Client: My target is the symmetrical bis(5'-nucleosyl)-tetraphosphatase from Enterococcus: MKQAGQRQLAAYTLPLQGETLTEQMVQYLEAFDHAETAVHNLAVAQEAKRLAERFQVNAEKAYLAGLLHDVSVVIPHDQRIALQIAVGEPILDAERQAPFLLHQQQSALLAKTVFQVSDPDILSAISCHTTLKAHYRRLDLVVFLADKIKWDRKDQAPFLTGLLDRLDDSLEAAAGYYMDWLFAGDLVVPHPWAVAAKAELANNCASMDVRRD

My starting design is a 75-residue minibinder: MSIADRLRELAREFGRENEYDDLILFTKEFEDGSVIVRAYYWDDAKQDVMEAEYEYDAETGEITLEVELARNVLH

Predicted starting complex, target first:
């Protein structure tokens, strides 16, 4: 990362003193006046842990990814593109149209640079928690689904009953159901990672259907 | 004893096991010495984050008022 990126990233960096990652995440979000996101992160972390235990995925990694998945909320919406340029990362056309989609990659950047998370599996799950991606790992699916199950809105998520029904079949079936719901609705702009993930989920579910017989 | 330790002790008195691994505390102090504590914790039976509020007297170390007992946080 060039010095210009390091300088701009410094605006979102502070020394963390908590003994646990939870305490550090709370300290960080409180310092940037986003304490409510810490509560959401806890809910997603615990749901991800529960799903990981159920589906025999690494529960500790799922928990840690959930704890940090939304830490980029500290970046103002009008500064997301500027930060991405300064750190030398590409910006997709969908992300130019909807800069909030940079949130997932910028949370992984902060998890690495502020919270000292070096595990590539945890960073991968954070980086695609909103859109998923091609060649997704099972940990990516767990964190993606936990975030949808613990929907951060007042009303119950419209897809929740269907998603939970498919979850009895597999992580992939639940993720595929959500993608079908998302793309059938009034999607403002398709993110290429979501498009690729949806196609891969469809192929994987077709293979699983054949083997069930 | 810290506020967090006191809240963990109170949670044990009410049978809220294991929530201490994920206890989130926010505090606000007032000029009269009172402290409002808002706590968030995971409840395995409900599969959701619960919210509780307490008034804590920093001089005596006692909970003087429970503003609101545990409730579901909107998800």
């Amino acid at each position: 990362m060039k010095q210009a990126g390091q300088r701009q990233l410094a605006a979102y960096t502070l020394p963390l003193q908590g003994e646990t990652l939870t305490e550090q995440m709370v300290q960080y979000l409180e310092a940037f006046d986003h304490a409510e996101t810490a509560v959401h992160n806890l809910a997603v972390a615990q749901e991800a842990k529960r799903l990981a235990e159920r589906f025999q995925v690494n529960a500790e990694k799922a928990y840690l990814a959930g704890l940090l998945h939304d830490v980029s909320v500290v970046i103002p919406h009008d500064q997301r593109i500027a930060l991405q340029i300064a750190v030398g990362e590409p910006i997709l056309d969908a992300e130019r149209q909807a800069p909030f989609l940079l949130h997932q990659q910028q949370s992984a950047l902060l998890a690495k640079t502020v919270f000292q998370v070096s595990d590539p599996d945890i960073l991968s799950a954070i980086s695609c928690h909103t859109t998923l991606k091609a060649h997704y790992r099972r940990l990516d699916l767990v964190v993606f689904l936990a975030d949808k199950i613990k929907w951060d809105r007042k009303d119950q998520a419209p897809f929740l009953t269907g998603l939970l029904d498919r979850l009895d079949d597999s992580l992939e079936a639940a993720a595929g159901y959500y993608m079908d719901w998302l793309f059938a609705g009034d999607l403002v702009v398709p993110h290429p990672w979501a498009v690729a993930a949806k196609a891969e989920l469809a192929n994987n579910c077709a293979s699983m259907d054949v083997r069930r017989d | 004893m810290s506020i967090a330790d006191r809240l963990r002790e109170l949670a044990r008195e009410f049978g809220r096991e294991n929530e201490y691994d994920d206890l989130i505390l926010f505090t606000k102090e007032f000029e009269d010495g009172s402290v409002i504590v808002r706590a968030y914790y995971w409840d395995d039976a409900k599969q959701d984050v619960m919210e509780a509020e307490y008034e804590y007297d920093a001089e005596t170390g006692e909970i003087t008022l429970e503003v609101e007992l545990a409730r579901n946080v909107l998800h």

How does it sit?

Consultant: All structures and changes in binding here are computed, not measured. The binder's strands lie against a mostly helical surface. Its Ile24, Phe26, Tyr40 and Val49 cover a largely nonpolar patch including target Val26, Ala35, Val39 and Leu42. Binder Asp22, Trp42, Gln47 and Asp48 meet more polar target residues, including Gln46, Arg50, Tyr63 and Lys150. This design is our first parent sequence.

Client: Binder Asp22 touches target Leu42 and hydrogen-bonds to Gln46 and Tyr63, Ile24 touches target Val26, Ala38 and Leu42, and Tyr40 touches target Val39. Does binding survive D22P, I24V and Y40N intact?

Consultant: No, it is predicted to weaken, and no reliable pose emerges. Lost hydrogen bonds or reduced nonpolar coverage could each contribute.

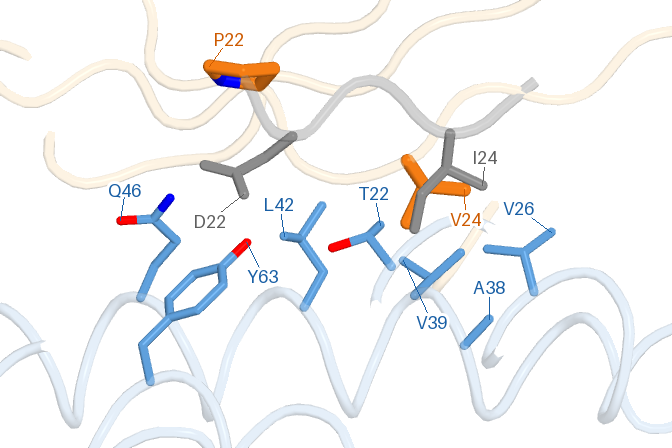
I24V and D22P are overlaid on the parent pose near target Leu42 and Tyr63, with old side chains gray, new ones orange and target residues blue. The close-ups each come from a single predicted structure, whose polar contacts are dashed; some don't hold up in repeat predictions, and the text doesn't count them.

Client: Binder Phe26, on the first strand, rests against target Val26, Glu30 and Ala35. Is F26W harmful or helpful to the complex?

Consultant: Very harmful, by prediction, leaving the placement uncertain. The larger indole probably does not fit where the phenyl ring sits.

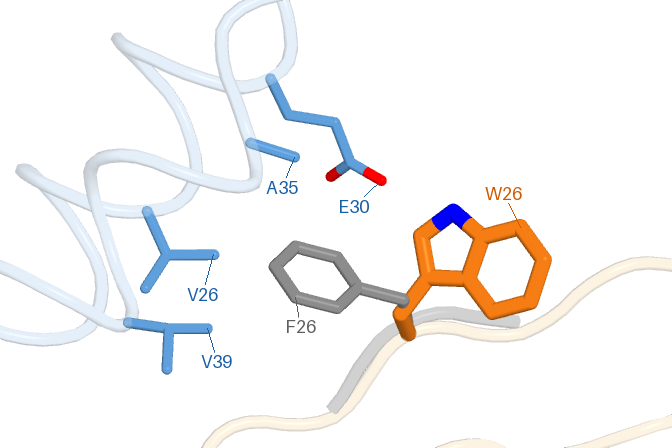
F26W is overlaid on the parent pose beside target Val26, Glu30 and Ala35.

Client: I24M and F26M replace both of those first-strand residues, while H75V replaces a terminal histidine grazing target Trp151 and Arg153. How does this variant fare against the parent sequence?

Consultant: About equally in the predictions, but in another pose, and it is not kept. Binder Met24 meets target Gln97, Val188 and Val189, Val75 meets target Lys148 and Tyr178, and Met26 has no lasting partner. That says little about methionine at the original site.

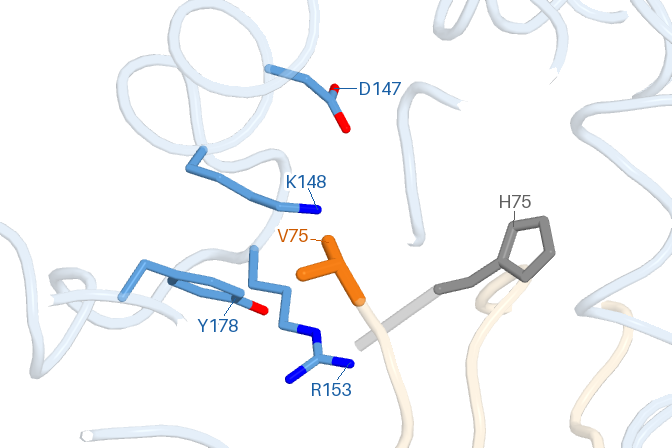
H75V appears near target Lys148 and Tyr178, with the old binder laid onto the new pose.

Client: Binder Asp22 bonds to target Gln46 and Tyr63, Gln47 hydrogen-bonds to target Arg50 and Lys150, and Leu74 has no regular partner. How do D22E, Q47K and L74I alter the interaction?

Consultant: The predicted interaction is greatly diminished, with no dependable pose. Lysine may repel target Arg50, though its effect is not isolated.

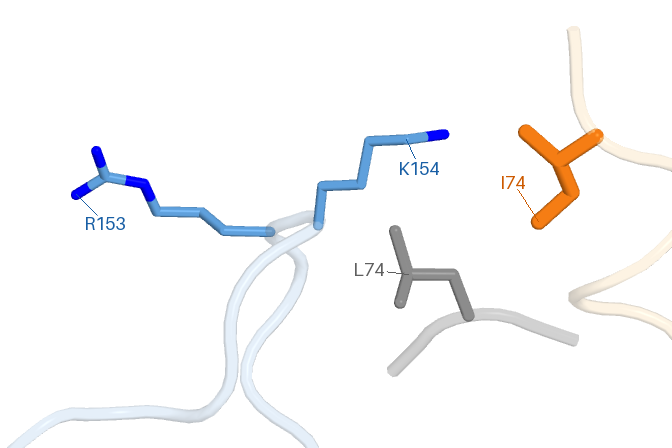
L74I is overlaid on the parent pose near target Arg153 and Lys154.

Client: Binder Asp48 forms a salt bridge with target Lys150. Is D48T, with D22S and Q47E at those hydrogen-bonding positions, expected to keep, gain or lose binding?

Consultant: It is expected to lose a great deal, and its placement is unresolved. Threonine cannot form the salt bridge, and serine may fall short of aspartate's partners.

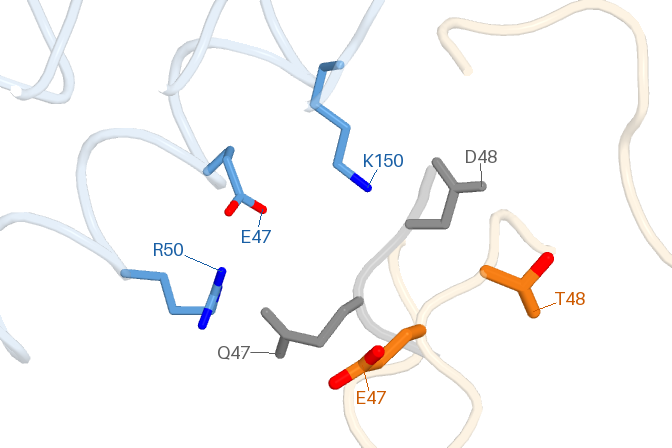
Q47E and D48T are overlaid on the parent pose near target Arg50 and Lys150.

Client: D22Y, I24V and Y40V change the residues over target Tyr63, Leu42 and Val39. Does this variant hold on as well as before?

Consultant: No, it is modelled as holding far less well, without a settled pose. Tyrosine may crowd the loop, while the valines may leave gaps.

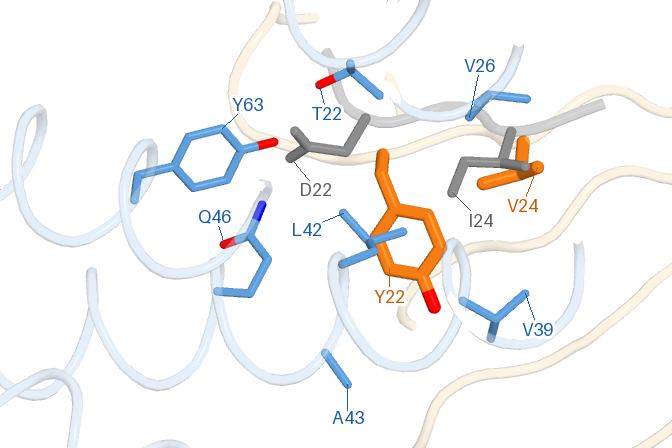
D22Y and I24V are overlaid on the parent pose near target Val26, Leu42 and Tyr63.

Client: Does binding survive D22Y, I24D and H75D, at positions facing target Tyr63, Leu42 and, loosely, Arg153?

Consultant: No, predicted binding weakens sharply, and no clear pose remains. Burying aspartate against the nonpolar patch is one plausible cost.

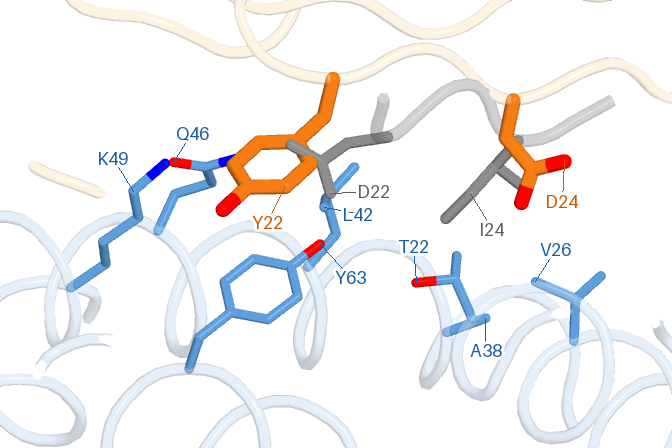
I24D and D22Y are overlaid on the parent pose near target Ala38, Leu42 and Tyr63.

Client: Binder Val67, on the fourth strand, makes no sustained target contact. Is V67I harmful or helpful?

Consultant: Neither; it is predicted to be roughly neutral, probably because isoleucine also stays clear of the target. The parent sequence stands.

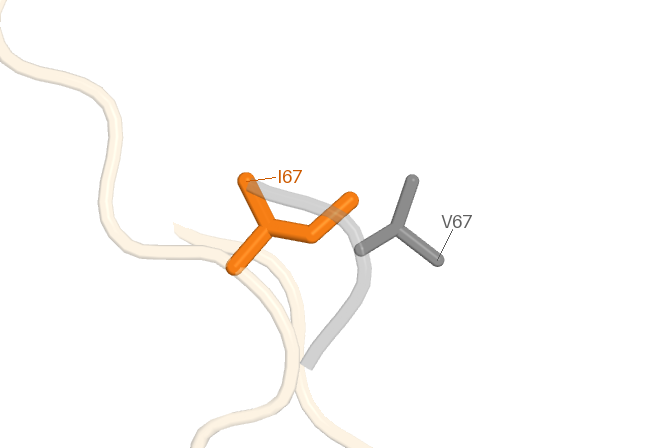
V67I is shown with no target residue close enough to draw.

Client: Binder Glu19 lies in a loop without a target partner, Gln47 bonds to target Arg50 and Lys150, and His75 grazes target Trp151 and Arg153. How do E19G, Q47E and H75R fare together?

Consultant: Far better in the predictions, making this the parent sequence. Binder Glu47 forms a salt bridge with target Arg50 and retains the backbone hydrogen bond to Lys150. Arg75 brushes target Glu36 and Lys154, and Gly19 has no consistent contact. The charge pair is a tempting explanation, but this variant cannot apportion credit.

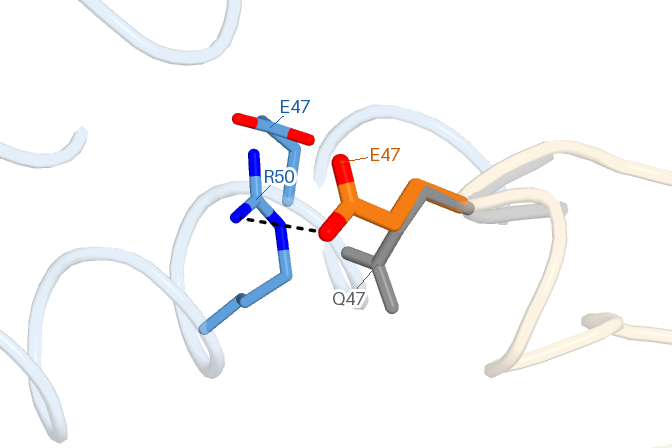
Q47E is shown beside target Glu47 and Arg50.

Client: Binder Tyr40 touches target Val39, Tyr41 grazes target Leu42, and Val49 rests on target Leu42 and Ala43. How do Y40F, Y41W and V49F alter the interaction?

Consultant: The computed interaction is greatly diminished, and the pose changes. Binder Phe40 meets target Val188, Phe49 meets target Phe100, and Trp41 has no stable partner. The added bulk may prevent the original fit.

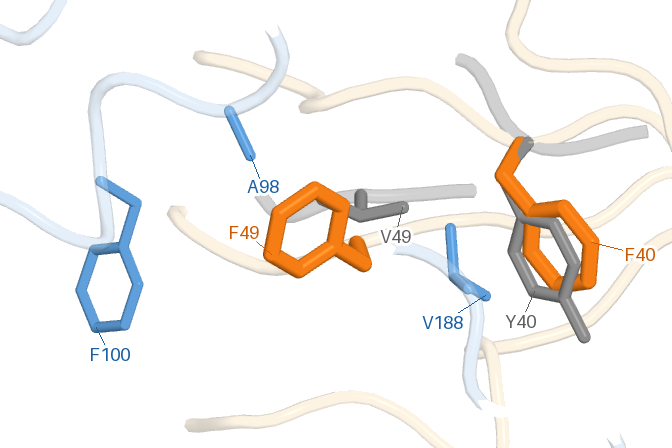
V49F and Y40F appear near target Phe100 and Val188, with the old binder laid onto the new pose.

Client: Is Y40V alone, replacing the ring against target Val39, expected to keep, gain or lose binding?

Consultant: It is expected to lose heavily, with no trustworthy pose. Valine is probably too short to fill the ring's space.

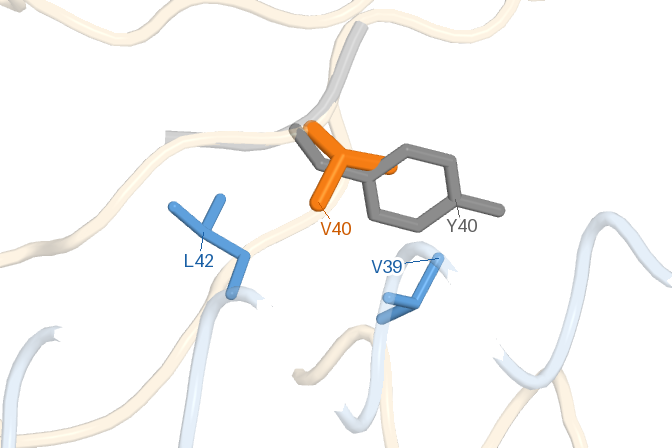
Y40V is shown beside target Val39 and Leu42.

Client: Binder Glu47 pairs with target Arg50. Does the E47Q variant still hold on as well?

Consultant: Yes, about as well by prediction, though the parent sequence keeps glutamate. Glutamine hydrogen-bonds to target Arg50 and preserves the backbone bond to Lys150. So the salt bridge probably does not explain the earlier gain.

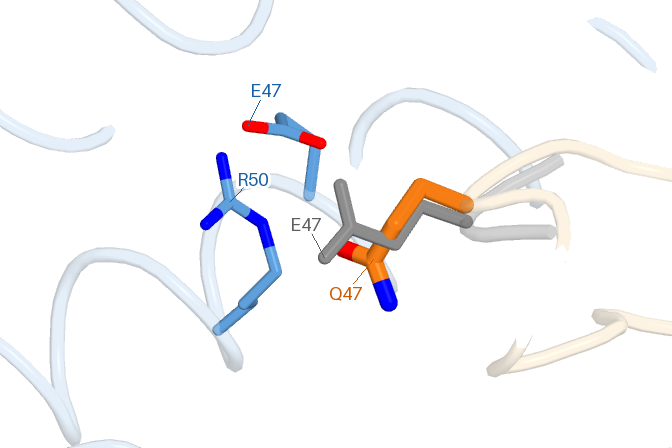
E47Q is shown beside target Glu47 and Arg50.

Client: Binder Asp22 now bonds to target Tyr63, Ile24 covers the nonpolar patch, and Asp48 pairs with target Lys150. Does binding survive D22Y, I24V and D48S intact?

Consultant: No, it is predicted to weaken severely, leaving the pose in doubt. A hydrogen bond, close packing and a salt bridge may all suffer.

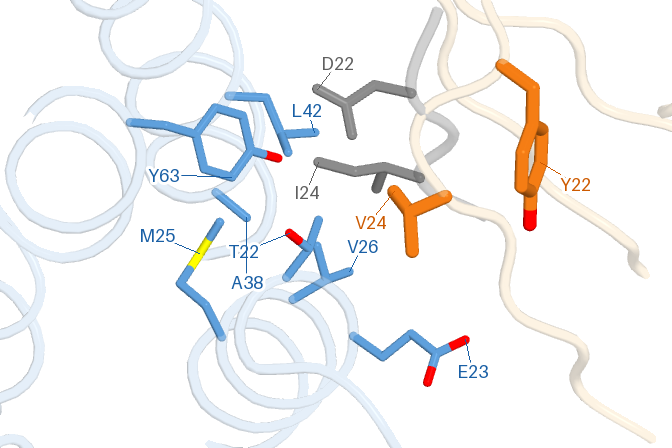
I24V and D22Y are shown near target Val26, Leu42 and Tyr63.

Client: Binder Phe26 still lies against target Val26, Glu30 and Ala35. Is F26V harmful or helpful?

Consultant: Very harmful in the predictions, with no convincing placement. Since tryptophan also does poorly, this spot seems to need phenylalanine's size and shape.

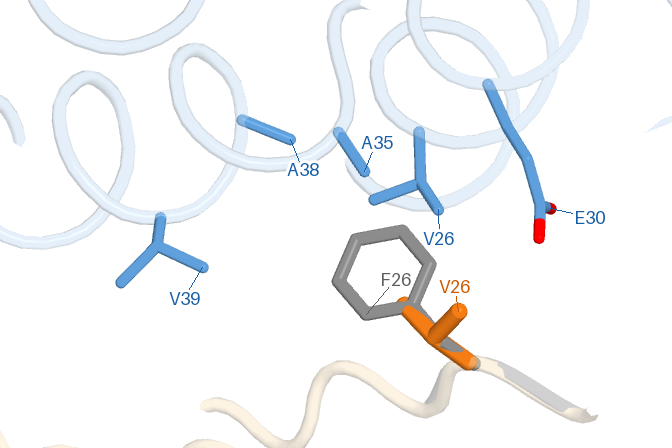
F26V is overlaid on the parent pose near target Val26, Glu30 and Ala35.

Client: Binder Arg75 only brushes target Glu36 and Lys154. How does R75H fare against the parent sequence?

Consultant: It is predicted to fare better and is carried forward. The restored histidine has no persistent target partner, so the contacts do not explain the gain.

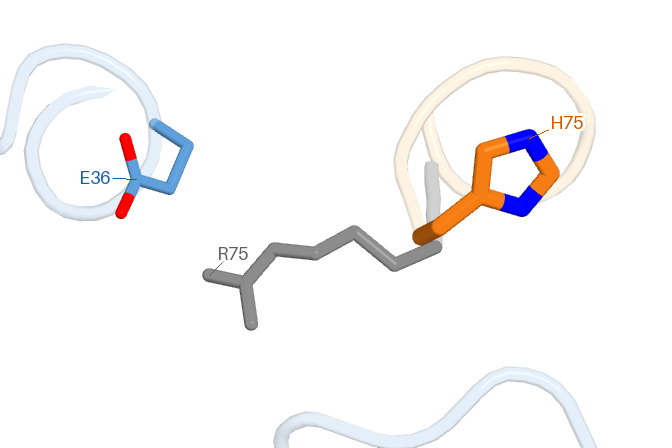
R75H is shown near target Glu36.

Client: Binder Glu47 still engages target Arg50 and Lys150. How does E47N alter the interaction?

Consultant: The modelled interaction is greatly diminished. Asparagine hydrogen-bonds to target Glu47 and Arg50 and keeps the backbone bond, but binder Asp48 loses its salt bridge to target Lys150. Binder Asp22 trades a contact with target Thr22 for Leu42 and Gln46, and Trp42 gains target Ala43. The shorter side chain may pull the interface out of register.

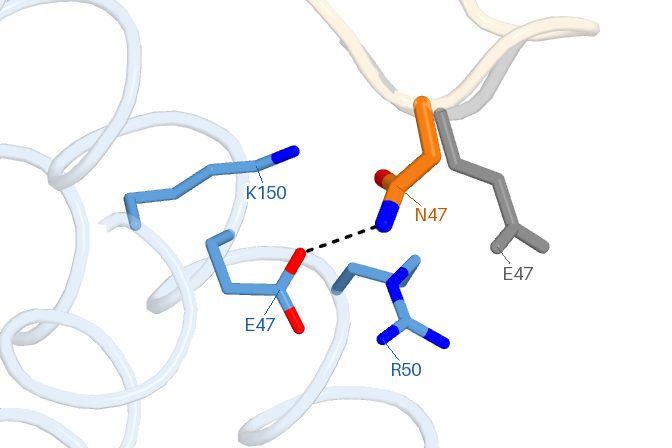
E47N is shown beside target Glu47, Arg50 and Lys150.

Client: Binder Asp22 bonds to target Thr22 and Tyr63, Tyr41 grazes target Leu42, and Glu47 pairs with target Arg50. Should D22L, Y41L and E47D keep, gain or lose binding?

Consultant: A large loss is expected, with no well-defined pose. Leucine cannot supply Asp22's side-chain hydrogen bonds, and aspartate at 47 may be too short.

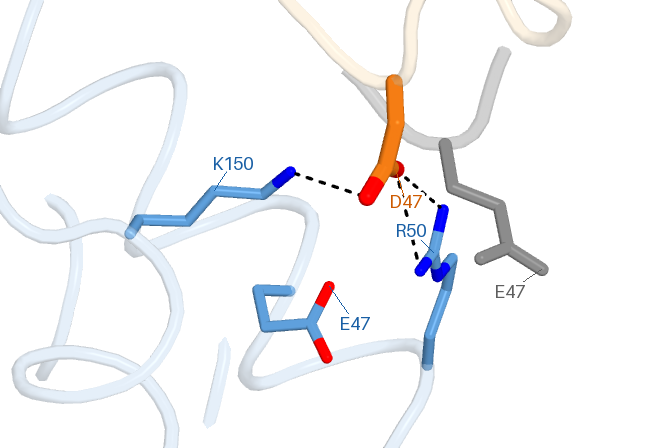
E47D is shown beside target Glu47, Arg50 and Lys150.

Client: Binder Phe26 covers target Val26, Glu30 and Ala35, Glu47 pairs with target Arg50, and Ala70 skims target Val39. With F26I, E47K and A70V, does the binder hold on as well?

Consultant: No, far less well by prediction, and the pose shifts. Binder Ile26 misses target Val26, Lys47 brings positive charge beside target Arg50, and Val70 has no lasting contact. Binder Val49 loses target Leu42, and Asp22 again trades target Thr22 for Leu42 and Gln46. Poorer packing and repulsion may both contribute.

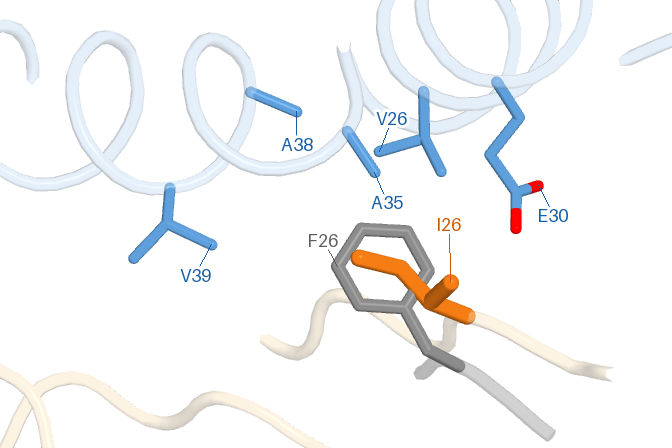
F26I is shown near target Val26, Glu30 and Ala35.

Client: Which design ranks highest overall?

Consultant: The one carrying E19G and Q47E, predicted to bind far better than the start, with a confidently modelled interface: MSIADRLRELAREFGRENGYDDLILFTKEFEDGSVIVRAYYWDDAKEDVMEAEYEYDAETGEITLEVELARNVLH

Because reverting position 47 changes little and reverting 75 helps, E19G probably supplies much of the gain, although it is never tried alone. Glycine may let its loop adopt a more favorable shape.

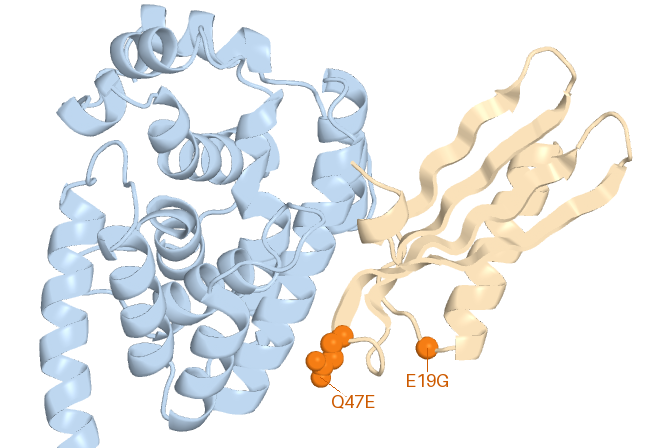
The final complex shows the target pale blue, the binder pale orange and side chains differing from the start as orange spheres.

Client: What does this target want from a binder?

Consultant: The predictions favor closely fitted hydrophobic side chains over its helices. Binder Phe26 and Tyr40 have the clearest support, while evidence for Ile24 and Val49 comes from combined replacements. Around them, the favored binder has Asp22 hydrogen-bonding to target Thr22 and Tyr63, Trp42 against target Gln46 and Lys150, Asp48 paired with target Lys150, and glutamate or glutamine at 47 reaching target Arg50. Outside the interface, it has Gly19, and histidine rather than arginine at 75.

The predictions argue against tryptophan or valine at 26, valine at 40 and asparagine at 47. Less directly, they disfavor charge at 24, lysine at 47, and added bulk at 41 and 49.